# Mutating a nanobody against a Stenotrophomonas fimbrial protein

A tryptophan on one of the target's strands is the landmark of this site, offering a broad aromatic surface among loops rich in charged residues. The target was a Stenotrophomonas fimbrial protein, and the binder was a nanobody (VHH). All structures and binding outcomes here were predicted, with no measured affinities behind them.

Target sequence: MKNRFIPHSLLALAFAGCSAMHVNASELKVSGSIHPSACELSVNGNEFTIPQQDLDKLPPDRSTELSTITLPGTVTCAFPARFGLQFADTATVDGGFDDIFHIYPSNDSSKSLGWYEVHLTNGQADAKSYPFARRKLDNNAMTLDNKVRSKDHDHVMVLAGGSTLSGARHATFDINITPSLKPRGEFDAVNEVDIVGQMVMELLYL

Starting nanobody: EVQLVESGGGVVQPGGSLRLSCVASRITVSNYLMAWYRQTPGNQRDWLATITPGGSTEYADSVKGRFTVSRDNAKNTVYLQMNSLRPEDTALYYCRDSANDYWGQGTLVTVSS

The two are predicted to dock like this:
């Protein structure tokens, strides 16, 4: 005669009490070509919001530089790859500056309330430290520079020697964001909206 | 409405000097990054120099040592002193602030023998 039953029932008691953490809905845009070395760019955040207490303290008649925000970034590849990073501002202000990003009300990316500057630091490729450089795409000329440009399609930011010559499987770096806001008296009425900065980051194979 | 008015352009021989002026209205120039750009026909605008609210300056490699950006807060004016001018400096010159969406008419500099 067939059959015996398994003697164990697993009774899982699930208790309420998990607060749903609201995950920031802003998605980091990561893009690249299909490539044998397949890489993933990961950044802990591509958007920041100016806290209300900082807005409440703004002087009416002078600009204010806020504390630097540091975001870690990584590139992880299946095999050693040569790569660089490009950055773009999400603001639609035709500012002409190519070395700043704009701060804007979340409901109107065409209205600049200030700017932020971005510097890359602590660059490592396969656990060795390398300086940042801007590399020209058409002739591979490089200039040591760790300042990120928001409108520079002719160049890519690289770890000079690390993500260039022999390439790297793993890279880490810090993204340093230094915001500045124009005088509070120069704001148009901005009620009940977040004041934000946002960028797009793109990985390019070399 | 914010306006930036560029002036001081003209015709000059190679090795000569010019000083450009950018007069601002409706903003205080010391509250912004202020920068100079130039444009040749058929090309994008090139960044040349920036002055920060704190007065620090930065220059493109192509003009470093020849051009100097400065500011007179009492006149609400930004300057570009251009020395040792070369024919390749011939362009339309513009100034910008770091937050407002405005391009003026620019001021033309011609360097020719």

Numbering runs sequentially along each chain rather than following an antibody scheme. Mutated residues belong to the binder, and their contact partners to the target. Each trial was compared with the parent sequence, the best design at that point.

## Trial 1: S98Y + D101N

In CDR3, S98 lay against the target's F97 and W115. D101 touched V93 and D94, hydrogen-bonding to the D94 backbone despite their like charges. Predicted binding was sharply reduced, and the parent sequence stayed. No reliable pose emerged. Tyrosine may have been too bulky, outweighing any relief from removing the charge.

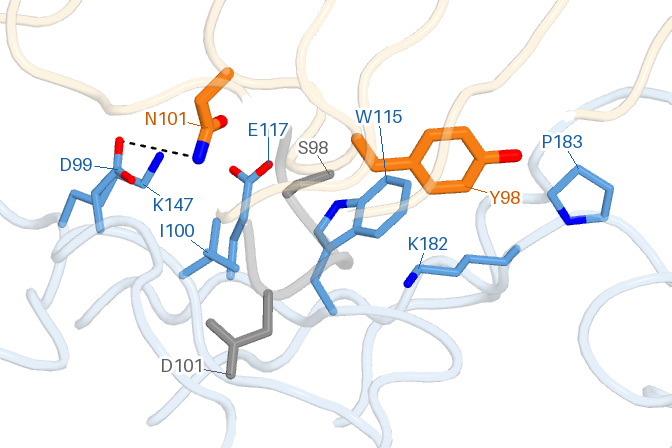
S98Y + D101N near target W115 and I100, with old side chains gray, new ones orange and target residues blue. Dashes in these pictures mark polar contacts in a single prediction; the text counts only contacts that most of the models share.

## Trial 2: L33W + R96L + D101N

L33 in CDR1 rested on F97 and W115. R96 in CDR3 touched G95 and F97 and, like D101, hydrogen-bonded to the D94 backbone. The combination was computed to be highly unfavorable and was dropped. It could not be placed confidently; crowding by tryptophan and the loss of arginine's hydrogen bond were both plausible causes.

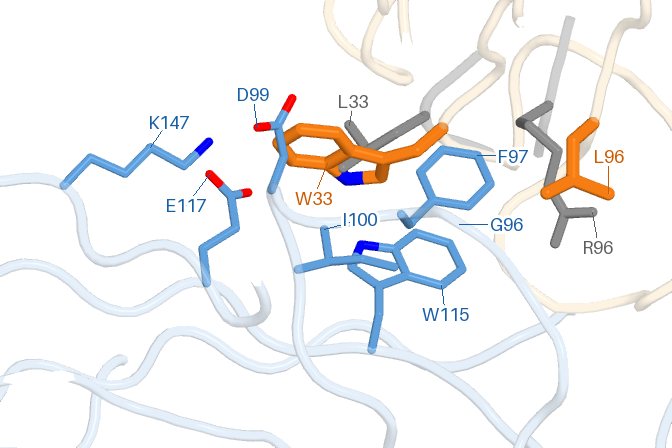
L33W + R96L with target G96, F97 and W115.

## Trial 3: N31G + A99L

N31 in CDR1 touched R62, S63 and P183 and hydrogen-bonded with S63. A99 in CDR3 made only a backbone hydrogen bond to S112. Predicted binding improved greatly, and this became the parent sequence.

L99 now packed against H102, G114, W115 and K182, while G31 only grazed the target. The binder's T28 gained hydrogen bonds to E186, its Y32 traded W115 for P183, and its Y37 lost G96. Leucine probably covered nonpolar surface beyond alanine's reach, although the mutations were not tested separately.

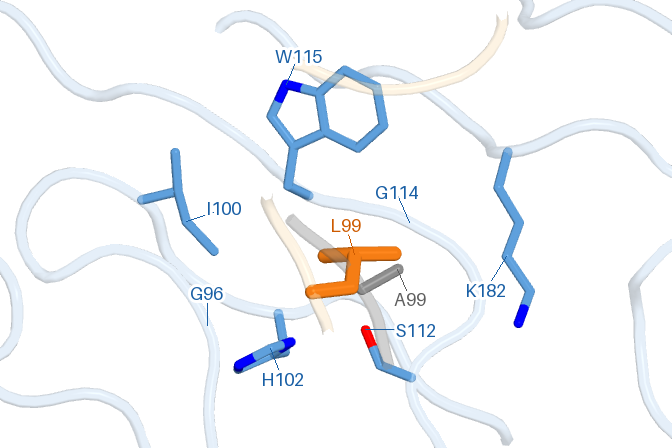
A99L with target H102, G114, W115 and K182.

## Trial 4: S30R + L99W

S30 in CDR1 only brushed S63, whereas L99 sat against H102, G114, W115 and K182. The pair was predicted to be severely damaging and was discarded. With no dependable pose, the cause remained uncertain. Tryptophan may have overfilled the leucine's space, or arginine may have been repelled by the target's R62.

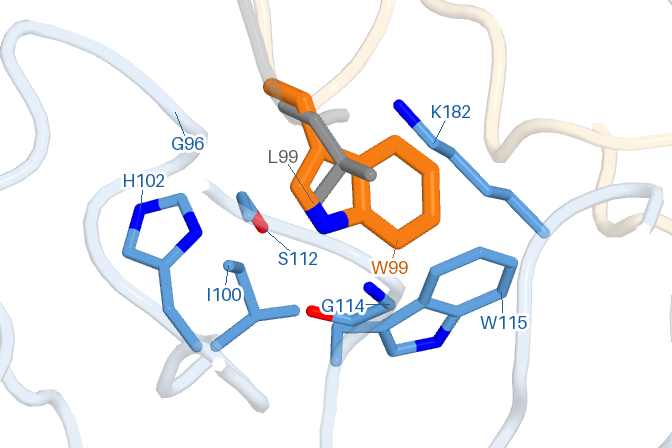
L99W laid onto the earlier design's pose, with target H102, W115 and K182.

## Trial 5: R26D + G31S + D101E

R26 in CDR1 grazed E186, G31 skimmed S63, W115, K182 and P183, and D101 lay on D94 and G95. This variant was far inferior by the score, so the parent sequence stood. Its placement was unresolved. Added negative charge near E186 could have hurt, as could a longer acid beside D94.

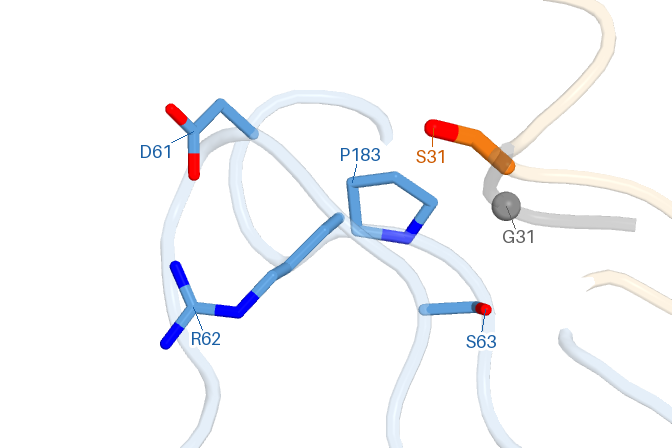
G31S with target R62, S63 and P183.

## Trial 6: L33I + S98T

L33 contacted F97 and W115, while S98 touched F97 and shared a backbone hydrogen bond with it. These conservative mutations were expected to reduce affinity greatly and were not kept. No convincing complex formed in the model. Both added branching next to the backbone, which may have disturbed the fit around F97.

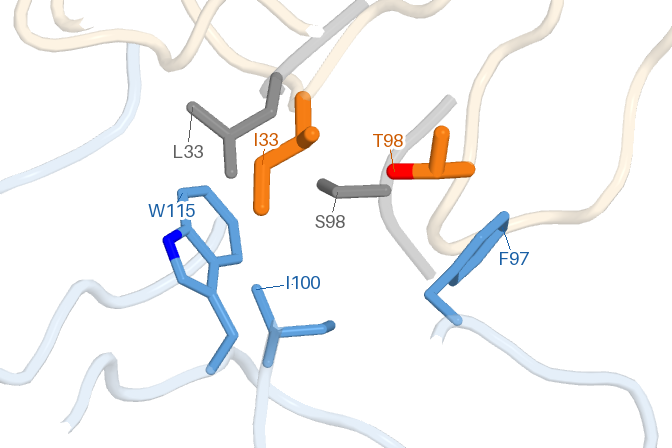
L33I + S98T with target F97, I100 and W115.

## Trial 7: D97N + L99F + D101N

In CDR3, D97 lightly touched the target's F97, L99 occupied its patch beside W115, and D101 met D94 and G95. Predicted binding fell steeply, leaving the parent sequence in place. The pose was uncertain. A rigid ring may have fitted worse than leucine, but neutralizing the aspartates could also have altered the loop.

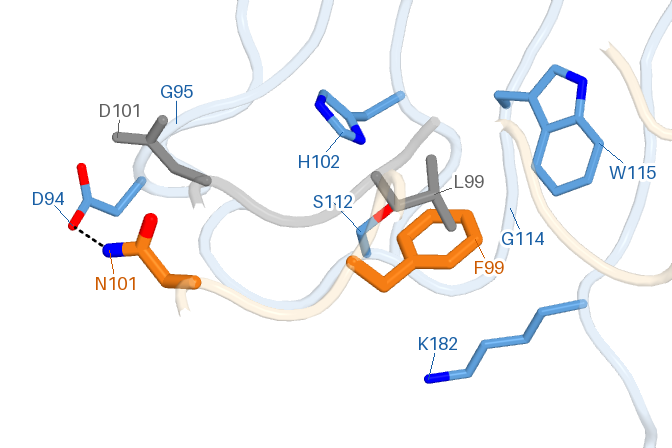
L99F + D101N with target D94, H102 and W115.

## Trial 8: S30E + L33T + D97N

S30 and D97 made only glancing contacts, with S63 and F97 respectively, while L33 packed against F97 and W115. The computed result was strongly unfavorable, and the set was rejected. There was no trustworthy pose to inspect, though polar threonine seemed a poor substitute against aromatic rings.

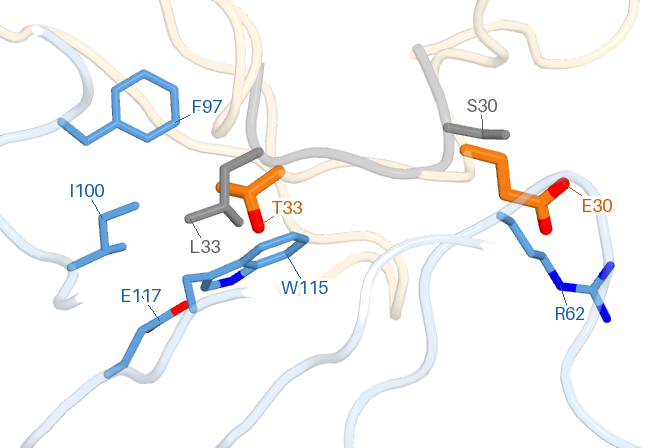
L33T + S30E with target R62, F97 and W115.

## Trial 9: D97E + L99T

D97 sat at the edge of the target's F97, and L99 covered H102, G114, W115 and K182. These mutations were predicted to be very damaging and went no further. The model found no secure placement. Shorter, more polar threonine probably could not reproduce leucine's packing, although D97E may have contributed.

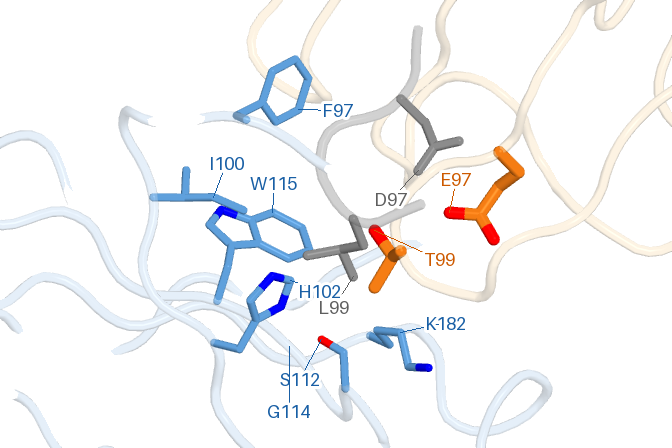
L99T + D97E with target F97, H102 and W115.

## Trial 10: T28I + L33P + E58D

T28 in CDR1 hydrogen-bonded to E186, L33 rested on F97 and W115, and E58 in CDR2 had no steady partner. The combination was expected to enhance affinity and became the parent sequence.

The pose shifted. I28 gave up the hydrogen bonds and grazed the target's D61, while P33 added I100 to its aromatic partners. D58 formed salt bridges with K147 and R149, despite nearby D99 and D145. The binder's framework residues Y37 and W47 picked up D98, while its S98 lost the backbone bond to F97. Compact packing and charge pairing may both have helped.

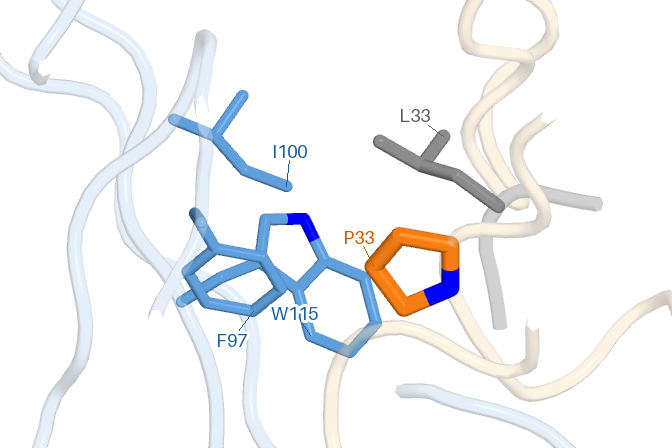
L33P with target F97, I100 and W115.

## Trial 11: T50H + T52R + D101S

In CDR2, T50 hydrogen-bonded to the target's D99 and T52 brushed E117. D101 had only faint contact with D94 and G95. Predicted binding dropped heavily, and the parent sequence was retained. No pose was credible. Arginine might have paired with E117, but larger side chains at both CDR2 positions may have disrupted the fit at D99.

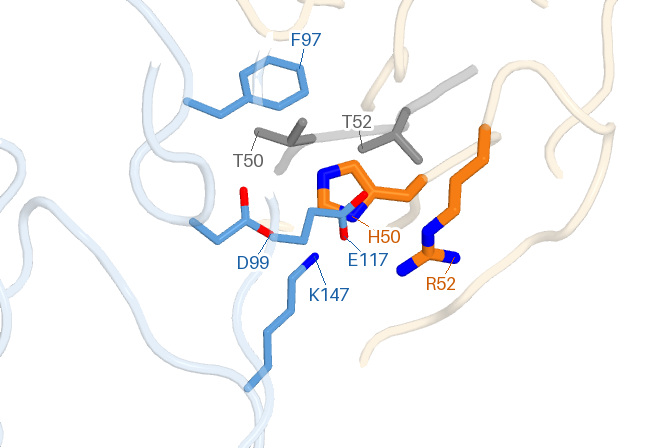
T52R + T50H with target D99, E117 and K147.

## Trial 12: P33L + R96K + S98T

P33 lay against F97, I100 and W115, R96 hydrogen-bonded to the G96 backbone, and S98 touched F97. By the score this variant was much inferior, and it was set aside.

The pose moved again. L33 lacked the I100 contact, and K96 touched G96 and F97 without the hydrogen bond. T98 met I100 and W115 and bonded to the F97 backbone. The binder's Y37 and W47 lost D98, and the new contacts apparently did not compensate.

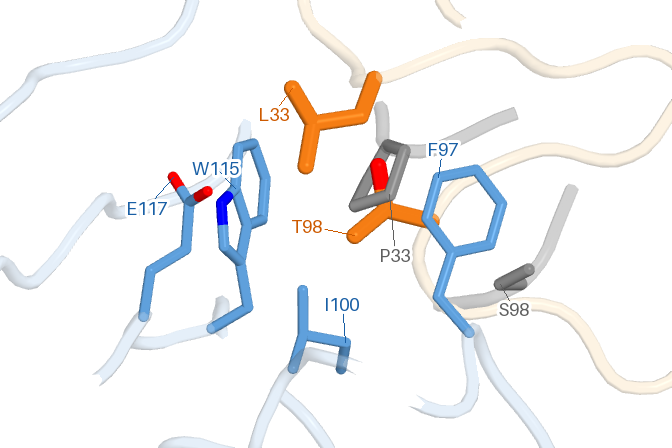
P33L + S98T with target F97, I100 and W115.

## Trial 13: G31E + Y32I + T52Y

G31 skimmed S63, W115 and P183. Y32 in CDR1 touched P183 and hydrogen-bonded to E186, and T52 just reached E117. The set was predicted to be advantageous and was carried forward as the parent sequence.

E31 lay against R62 and P183 and hydrogen-bonded to the side chain and backbone of S63. Y52 spread over I100, W115 and E117, while I32 made only light contacts. The binder's Y37 switched from D98 to D99, its R45 gained F97, and its P33 lost F97. The fuller contacts at 31 and 52 plausibly outweighed the lost E186 bond.

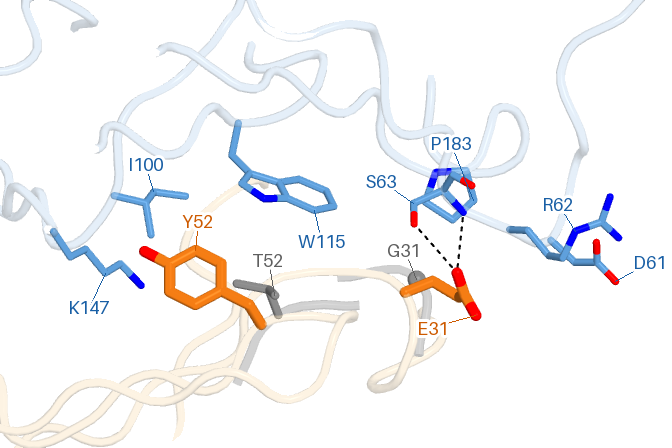
G31E + T52Y with target R62, S63, I100 and W115.

## Trial 14: Y52T + N100Y

Y52 covered I100, W115 and E117, and N100 in CDR3 hydrogen-bonded to K182 and E186. Predicted binding was reduced, so neither mutation was adopted. Y100 kept the same bonding partners, but T52 only grazed the tyrosine's former patch. The binder's Y37 returned from D99 to D98, and its R45 lost F97. Lost aromatic packing was the likelier explanation.

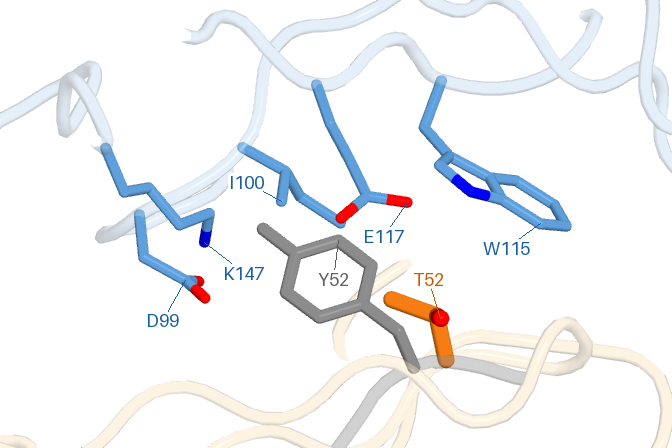
Y52T with target I100, W115 and E117.

## Trial 15: I28T + I32N + Y52T

I28 rested on the target's D61, I32 brushed W115, K182, P183 and E186, and Y52 lay across I100, W115 and E117. The variant was computed to be unfavorable, and the parent sequence remained. N32 gained a hydrogen bond to E186, but T28 and T52 hardly engaged the target, and the binder's Y37 again lost D99. The new bond apparently could not replace the missing packing.

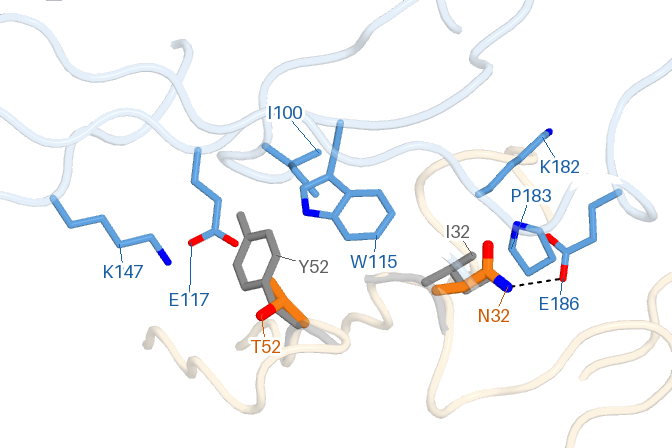
Y52T + I32N with target W115, E117 and E186.

## Trial 16: E31K + Y52N + L99T

E31 touched R62 and P183 and bonded to S63. Y52 and L99 both lay against I100 and W115, with L99 also reaching S112, G114 and K182. A large loss of affinity was expected, and the variant was abandoned. No confident model of the complex resulted. Lysine near R62 and smaller polar residues around W115 could each have been responsible.

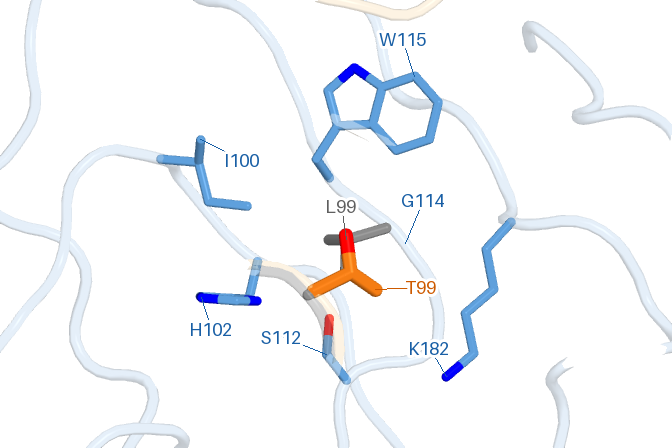
L99T laid onto the earlier design's pose, with target I100, G114 and W115.

## Trial 17: I32R + Y52D + D58E

I32 lightly touched E186 and its neighbors, Y52 packed over I100, W115 and E117, and D58 formed a salt bridge with R149. This set was inferior by the score and was not retained. R32 paired with E186, and E58 with K147 and R149, though close to D145. D52 put negative charge beside E117, and the binder's Y37 lost D99. Repulsion and lost packing probably outweighed the added salt bridges.

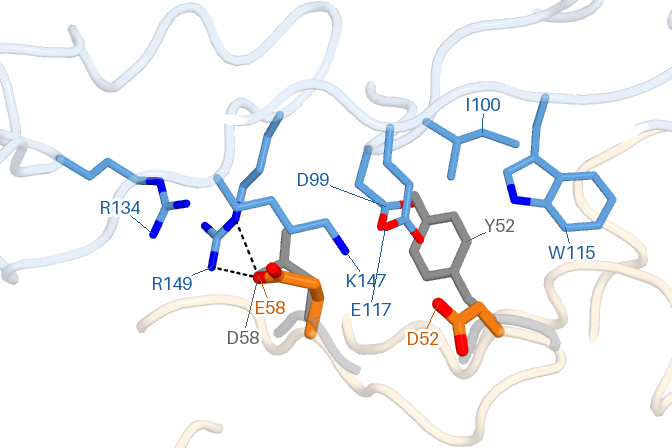
D58E + Y52D with target E117, K147 and R149.

## The best design and what the target wants

The best design came from trial 13 and carried T28I + N31E + Y32I + L33P + T52Y + E58D + A99L. Its predicted binding was far better than the start's, with a confidently modelled interface.

Final nanobody: EVQLVESGGGVVQPGGSLRLSCVASRIIVSEIPMAWYRQTPGNQRDWLATIYPGGSTDYADSVKGRFTVSRDNAKNTVYLQMNSLRPEDTALYYCRDSLNDYWGQGTLVTVSS

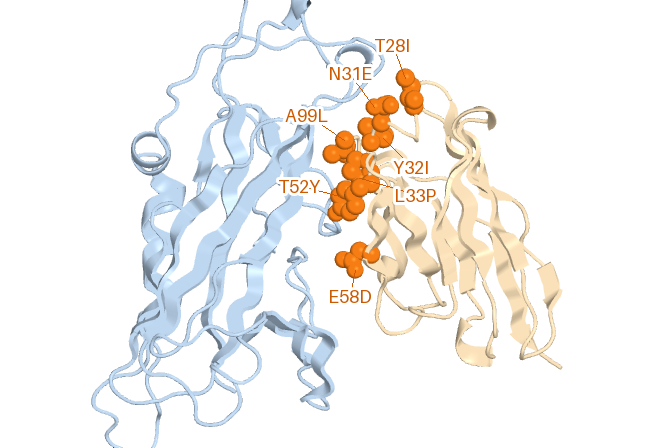
The final complex, with the target pale blue, the binder pale orange and side chains that differ from the start as orange spheres.

The predictions favored covering the target's W115 and I100 with a compact proline at binder position 33, an aromatic tyrosine at 52 and a medium-sized aliphatic leucine at 99. Because mutations always came in groups, these preferences remain inferences.

Around that core, the favored design placed polar partners: E31 at the target's R62 and S63, D58 at R149, and N100 at K182 and E186. The binder's Y37, T50, R96 and S98 bonded to the target's D99, while its framework R45 and W103 helped cover F97.

The predictions argued against aromatics or threonine at 99, smaller polar residues or arginine at 52, and giving up packing around W115 for extra bonds at the rim. Every variant that altered binder position 96, 97, 98 or 101 also fared poorly, so those CDR3 residues looked safest left alone.